Interviewer: The target is a transposase from Methanobrevibacter, possibly just one of its domains.

Target sequence: MVLKDDPIDQQLLVPIDLKNLIPDNHPCYLIQNIVERIDFTDIDDKYRFTAGAHAYSRKMLLRLVLMSSFDGGLSGREVERRSRTDIAYMYLAGMQNPDFRTINRFKVEESELIDETFKKNLFWLLKSRV

Starting minibinder: SEEERRRNERAIEALREIVRSARRMSKAELRALMGRLLRIMKDVRGDEELFEEASELLEEVEDALEER

Predicted structure:
């Protein structure tokens, strides 16, 4: 029997691709594919010159909120926290860290888009979960 | 308008009272409450103070849902 080292502090010398760390069957990949197919032209034009809460990509915020809905409906603070600690949320956030105020404003501003996208594309997965 | 603001303030205060009982509410009741909070947040989105008050209540409801 060969004992492994305890490499908690070992520095990695290669670029990290988050997809290598996430199981192939994770729902985050489905969410990315769904959101990538949505046409954001009108939404992006509406917010092109705004500052603050609208500085983040609307696609990215939609990915996070859809993942949150799949996970049972998380608060903006919990989504913010997971964007720093959960590899799937980090992937969907593109390593960005929107705060909970940004997330909550997006939920309100795009509530119909979120609901229609989830019901159309993701609701069936919730029905099959154990 | 000032009348509209006062109505929204009263609605948020009423929702705050209901949210105090969130720990005893069912998933269905919490989801209904979340829907009401999202609607009032849309109505007050131009009023930063009221929006933040309602947003904090939304956080509490969503945390209670997660605990279920």
């Amino acid at each position: 029997m060969v004992l492994k080292d305890d490499p908690i502090d070992q520095q990695l010398l290669v670029p990290i691709d988050l997809k290598n760390l996430i199981p192939d069957n994770h729902p985050c990949y489905l969410i990315q594919n769904i959101v990538e197919r949505i046409d954001f032209t009108d939404i992006d034009d509406k917010y092109r010159f705004t500052a603050g809460a609208h500085a983040y990509s609307r696609k990215m915020l939609l990915r996070l909120v859809l993942m949150s809905s799949f996970d049972g409906g998380l608060s903006g603070r919990e989504v913010e926290r997971r964007s720093r600690t959960d590899i799937a949320y980090m992937y969907l956030a593109g390593m960005q860290n929107p705060d909970f105020r940004t997330i909550n404003r997006f939920k309100v501003e795009e509530s119909e888009l979120i609901d229609e996208t989830f019901k159309k594309n993701l609701f069936w997965l919730l029905k099959s979960r154990v | 308008s000032e009348e509209e603001r006062r109505r929204n303030e009263r609605a948020i205060e009423a929702l705050r009272e209901i949210v105090r009982s969130a720990r005893r509410m069912s998933k269905a009741e919490l989801r209904a409450l979340m829907g009401r909070l999202l609607r009032i947040m849309k109505d007050v989105r131009g009023d930063e103070e009221l929006f933040e008050e309602a947003s904090e209540l939304l956080e509490e409801v969503e945390d209670a849902l997660e605990e279920r």

Designer: All structures and changes in binding described here are computed, not measured.

Interviewer: What does Glu48Met + Glu59Ala do to the binder?

Designer: Predicted affinity is far lower. Both positions lie in the binder's third helix. Glu48 forms a salt bridge with the target's Arg105, while Glu59 hydrogen-bonds to its Ser75, Asn104 and the backbone of Gly76 and Arg77. Neither new side chain can replace those polar links, and the variant has no reliable placement.

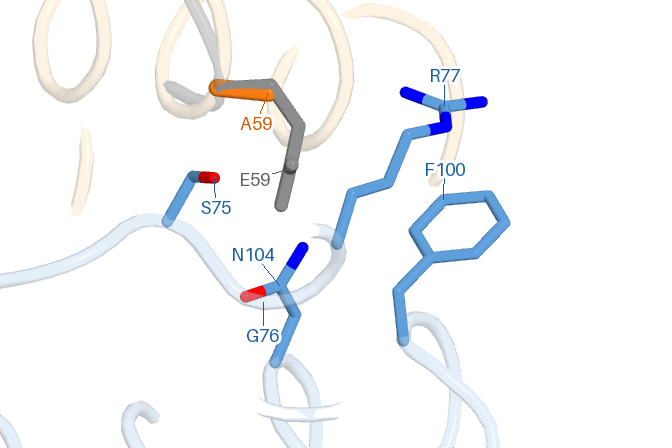
Glu59Ala overlaid on the earlier pose near Ser75, Arg77 and Asn104, with the old side chain gray, the new one orange and target residues blue. Each close-up shows one of several predicted models, with close polar atoms joined by dashes; only those that persist from model to model count as bonds in the text.

Interviewer: And Glu56Ala + Leu58Gly?

Designer: The pair ranks much worse than the template, the best design so far, and its binding mode is uncertain. Alanine gives up Glu56's salt bridge to the target's Arg77. Leu58 only grazes the target's Asn104, but glycine may loosen the helix. Either could be responsible.

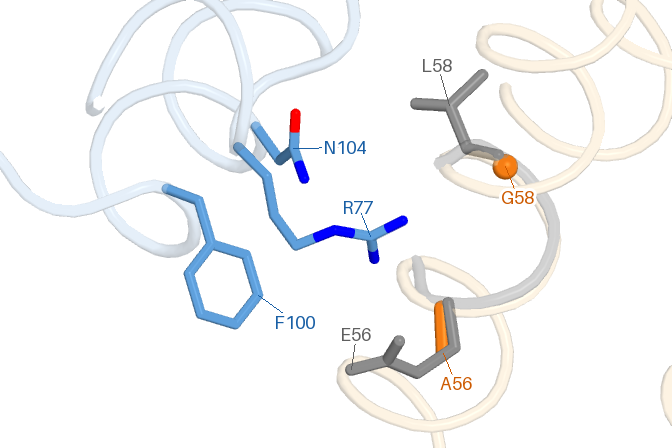
Glu56Ala + Leu58Gly near target Arg77, Phe100 and Asn104.

Interviewer: What about Glu59Asn alone?

Designer: It is predicted to impair binding. Asparagine is shorter and uncharged, so it may reproduce only part of glutamate's hydrogen bonding around target Ser75 and Asn104. The pose is too doubtful to check that.

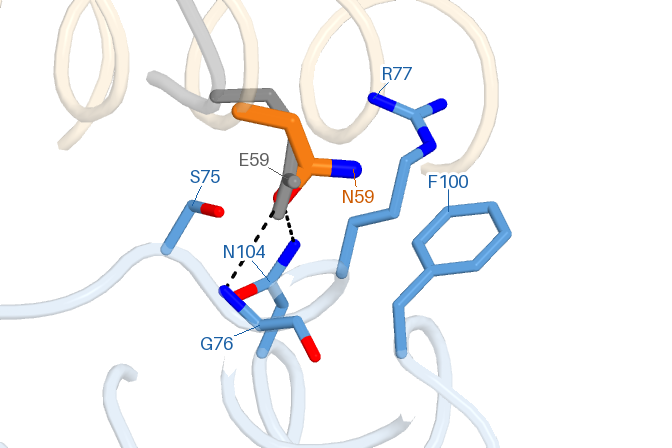
Glu59Asn beside target Ser75, Gly76, Arg77 and Asn104.

Interviewer: How does Glu62Asp fare?

Designer: It brings a large predicted loss. Glu62, further along the third helix, lies against the target's Leu74 and Ser75 and pairs with its Lys107. No dependable pose emerges, but aspartate keeps the charge, so reach or its weaker taste for helices probably matters.

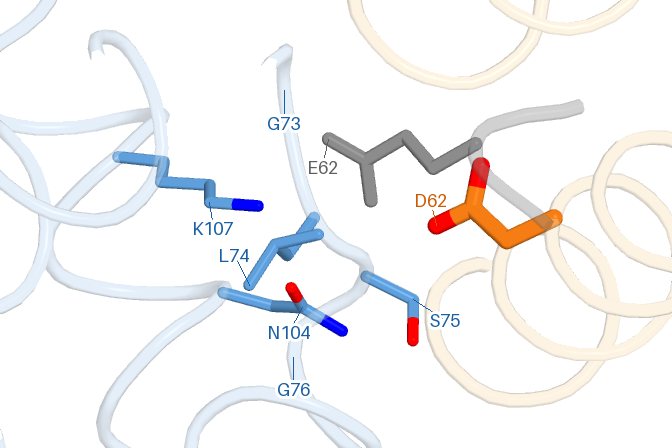
Glu62Asp near target Leu74, Ser75 and Lys107.

Interviewer: Next comes Arg45Asn + Phe51Met.

Designer: That ranks far worse, with no settled position on the target. Arg45, in the loop before the third helix, makes a backbone hydrogen bond with target Arg105, and Phe51 rests on Arg105 and Val108. Losing the flat ring or altering the loop could each disturb this patch.

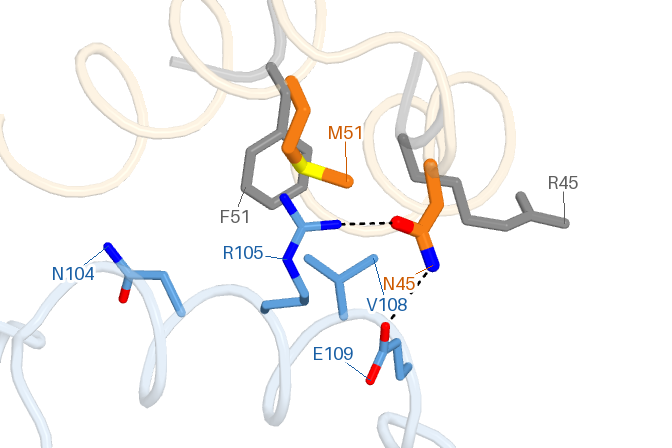
Arg45Asn + Phe51Met near target Arg105 and Val108.

Interviewer: What happens with Glu56Asp?

Designer: Predicted affinity is lower. The shorter acid may be less well placed to pair with the target's Arg77, though the modelled arrangement is too uncertain to say.

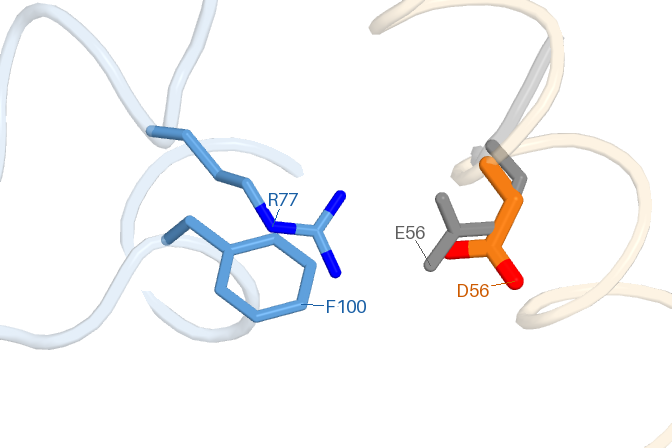
Glu56Asp beside target Arg77 and Phe100.

Interviewer: And Glu66Val?

Designer: This is a predicted gain, and it becomes the template. Near the end of the third helix, Glu66 touches target Leu74 and pairs with Arg82, but also sits close to the negative Glu78. Valine keeps the Leu74 contact and drops both charge interactions. A nonpolar neighbor for leucine and relief from repulsion apparently outweigh the lost salt bridge.

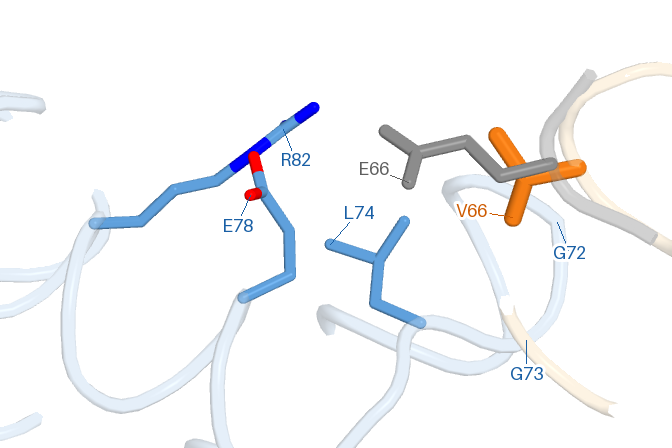
Glu66Val near target Leu74, Glu78 and Arg82.

Interviewer: How about Glu52Asp + Glu59Leu + Glu62Lys?

Designer: Together they are predicted to impair binding severely, and no trustworthy pose remains. Position 52 shortens the acid that pairs with target Arg101, leucine cannot make Glu59's hydrogen bonds, and Lys62 puts a positive charge where the target's Lys107 had a negative partner. Their shares cannot be separated.

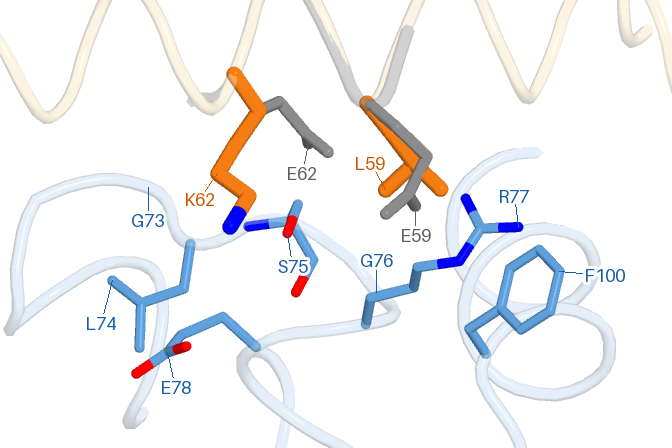
Glu59Leu + Glu62Lys overlaid on the earlier pose near target Leu74, Ser75 and Arg77.

Interviewer: What of Glu62His + Asp63Gln?

Designer: Predicted affinity is much lower. Histidine removes the acid facing target Lys107, and glutamine lengthens the side chain that hydrogen-bonds to target Ser75. Both are plausible costs, although the variant cannot be placed with confidence.

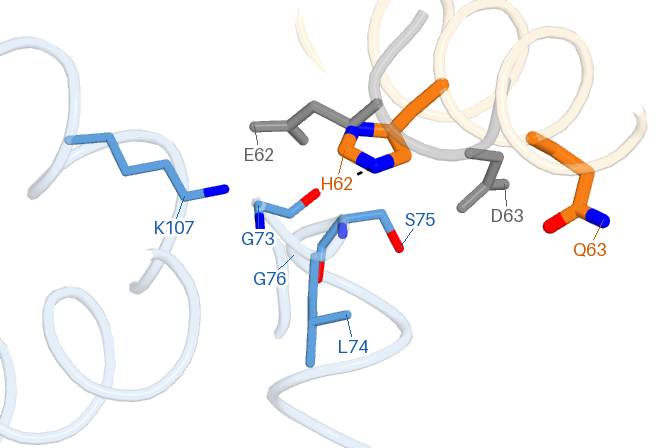
Glu62His + Asp63Gln near target Ser75 and Lys107.

Interviewer: Then Arg45Lys + Glu56His + Val66Asn?

Designer: It ranks far worse. Lys45 only brushes target Arg105, without the backbone hydrogen bond. His56 gains contact with Phe100 but trades the Arg77 salt bridge for a hydrogen bond. Asn66 skims the target loop from Asp71 to Leu74, where valine sat against the leucine. Small setbacks at each site may add up.

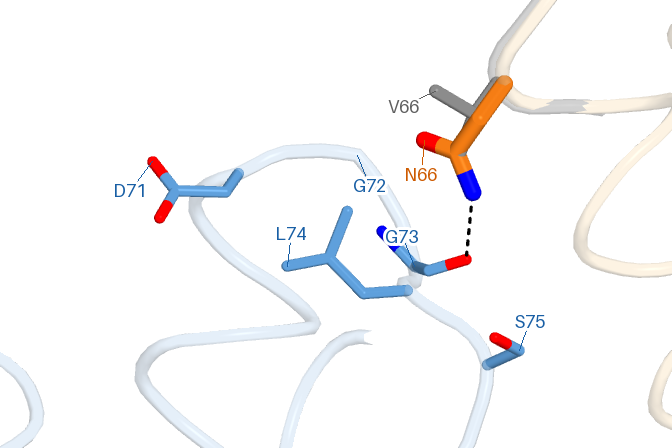
Val66Asn beside the target loop from Asp71 to Ser75.

Interviewer: What does Leu58His + Glu62Tyr give?

Designer: A large predicted loss, with the binding mode unresolved. Histidine brings a polar ring near target Asn104, and tyrosine puts an uncharged one in place of Lys107's partner. That fits a need for glutamate at 62, though this round does not isolate it.

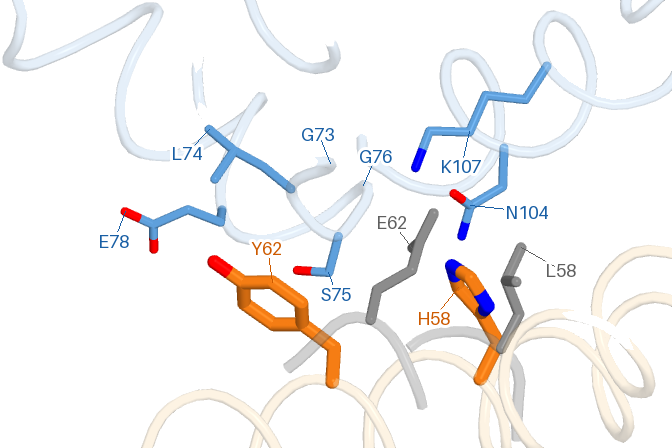
Leu58His + Glu62Tyr near target Leu74, Asn104 and Lys107.

Interviewer: And Phe51Met + Glu56Phe?

Designer: Again the design ranks much worse and lacks a convincing pose. It loses the ring against target Arg105 and Val108 as well as the acid facing Arg77. Phe51Met has appeared only alongside other substitutions, so its own cost is unknown.

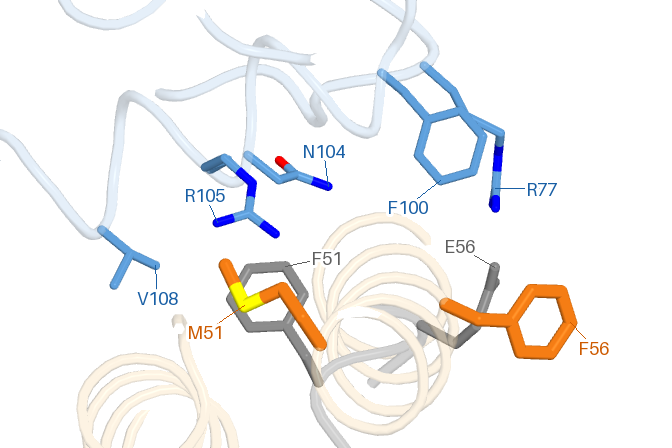
Phe51Met + Glu56Phe near target Arg77, Phe100, Arg105 and Val108.

Interviewer: What does Glu56Asp do now that the template carries Val66?

Designer: Predicted affinity is lower here too. This time aspartate is seen to keep the salt bridge to target Arg77, so the contacts do not explain the drop. Glutamate may offer better geometry or a steadier helix.

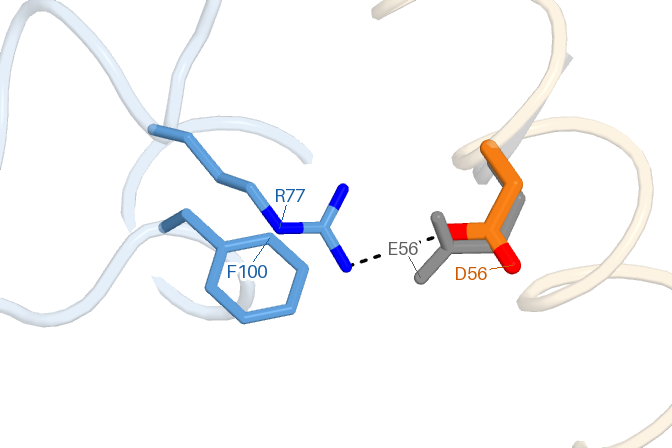
Glu56Asp with target Arg77 and Phe100.

Interviewer: How does Ala22Lys + Glu52Asp + Glu59Asn turn out?

Designer: It is predicted to improve binding, and all three substitutions enter the template. Lys22, in the first helix, has no lasting contact with the target. Asp52 keeps the salt bridge to Arg101 but no longer lies against it. Asn59 still touches Ser75 and Arg77 and hydrogen-bonds to Asn104, with fewer polar links than glutamate, while the binder's Glu56 gains contact with Phe100.

The contacts offer no clear reason for the gain. Glu59Asn alone ranked worse in the starting design, so its effect may depend on its company, or the other substitutions may outweigh it.

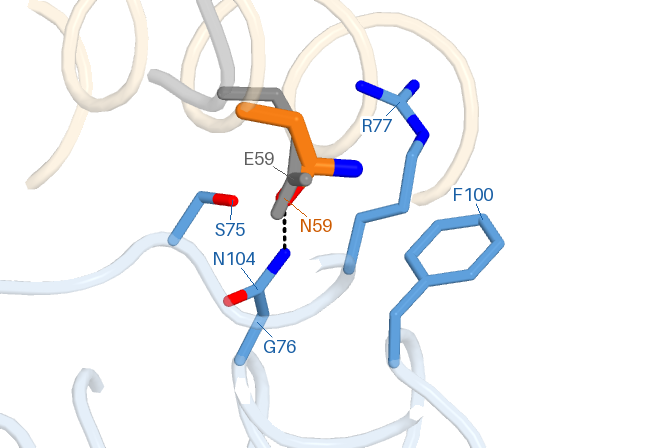
Glu59Asn with target Ser75, Arg77, Phe100 and Asn104.

Interviewer: What about Met34Arg + Lys42Arg?

Designer: This ranks better and is carried forward. Both sit in the second helix, where position 34 makes no steady target contact before or after. Arg42 keeps lysine's contact with target Val108 and adds a hydrogen bond to Ser111. Arginine's broader hydrogen-bonding tip is a plausible explanation, but Arg34 may contribute too.

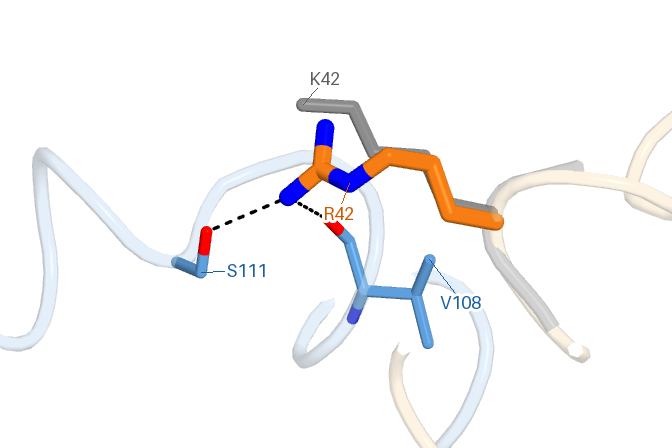
Lys42Arg beside target Val108 and Ser111.

Interviewer: And Asn59Arg?

Designer: Predicted affinity is far lower. In the template, Asn59 hydrogen-bonds to target Asn104 and the Gly76 backbone. Arginine still touches Ser75 and Arg77, but loses those bonds and brings its positive charge close to Arg77.

The interface also shifts. The binder's Met41 and Phe51 now touch Asn104, but Glu56 leaves Phe100, Asp63 loses its bond to Ser75, and Arg34 approaches the like-charged Lys107. The site seems to have little tolerance for a long, positive side chain.

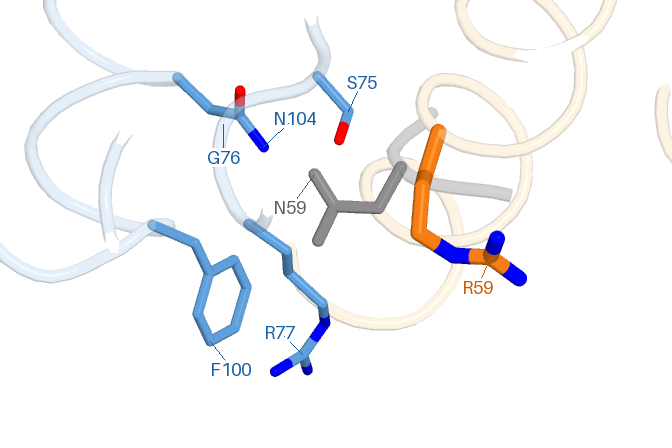
Asn59Arg near target Gly76, Arg77 and Asn104.

Interviewer: What comes of Glu9Ala + Arg45Asp?

Designer: Predicted binding is essentially unchanged, so the template stays. Position 9, in the first helix, has no regular contact with the target. Asp45 swaps the backbone hydrogen bond for a salt bridge to target Arg105, and the binder's Glu48, which had lost that pairing, regains it. However, Asp45 also sits near the target's Glu109, so attraction and repulsion may cancel.

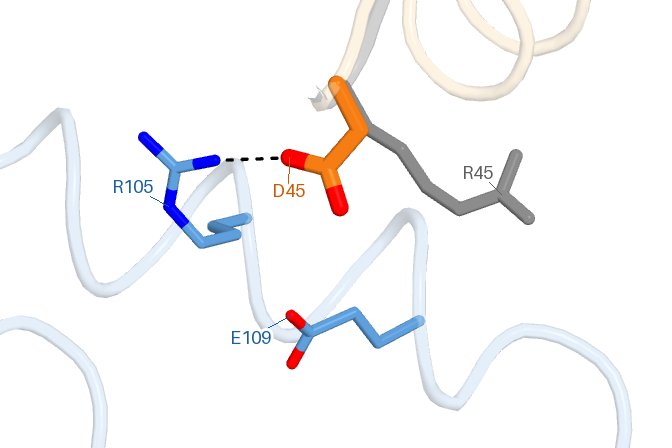
Arg45Asp near target Arg105 and Glu109.

Interviewer: Which design is best overall?

Designer: The one carrying Ala22Lys + Met34Arg + Lys42Arg + Glu52Asp + Glu59Asn + Glu66Val. It ranks far better than the start, and its interface is predicted with confidence.

Final sequence: SEEERRRNERAIEALREIVRSKRRMSKAELRALRGRLLRIMRDVRGDEELFDEASELLNEVEDALVER

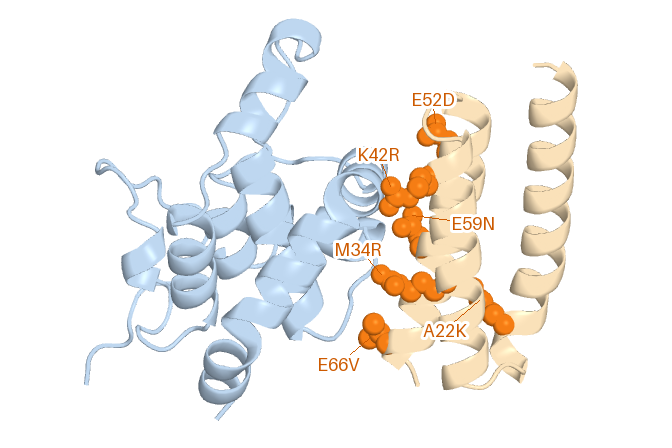
The final complex, with the target pale blue, the binder pale orange and side chains that differ from the start as orange spheres.

Interviewer: So what does this target want from a binder?

Designer: The predictions favor a helix that offers acids to the target's positive residues: Asp52 to Arg101, Glu56 and Asp63 to Arg77, and Glu62 to Lys107. Length counts as well as charge, since glutamate is preferred to aspartate at 56 and 62. Between the acids, they favor hydrogen-bonding side chains, with Ser55 and Asn59 meeting the target's Asn104 and Asp63 also reaching its Ser75.

Nonpolar contacts complete the modelled interface: binder Val66 on target Leu74, Leu58 on Asn104, Phe51 on Arg105, and Met41 on Val108. Arg42 also rests on Val108 while bonding to Ser111, and the loop at 45 holds Arg105 through a backbone hydrogen bond.

The predictions argue against arginine at 59 and against an acid at 66, beside the target's Glu78. Removing the acids at 56 or 62, making 59 nonpolar or replacing Phe51 also looks risky, though that evidence comes only from combined substitutions.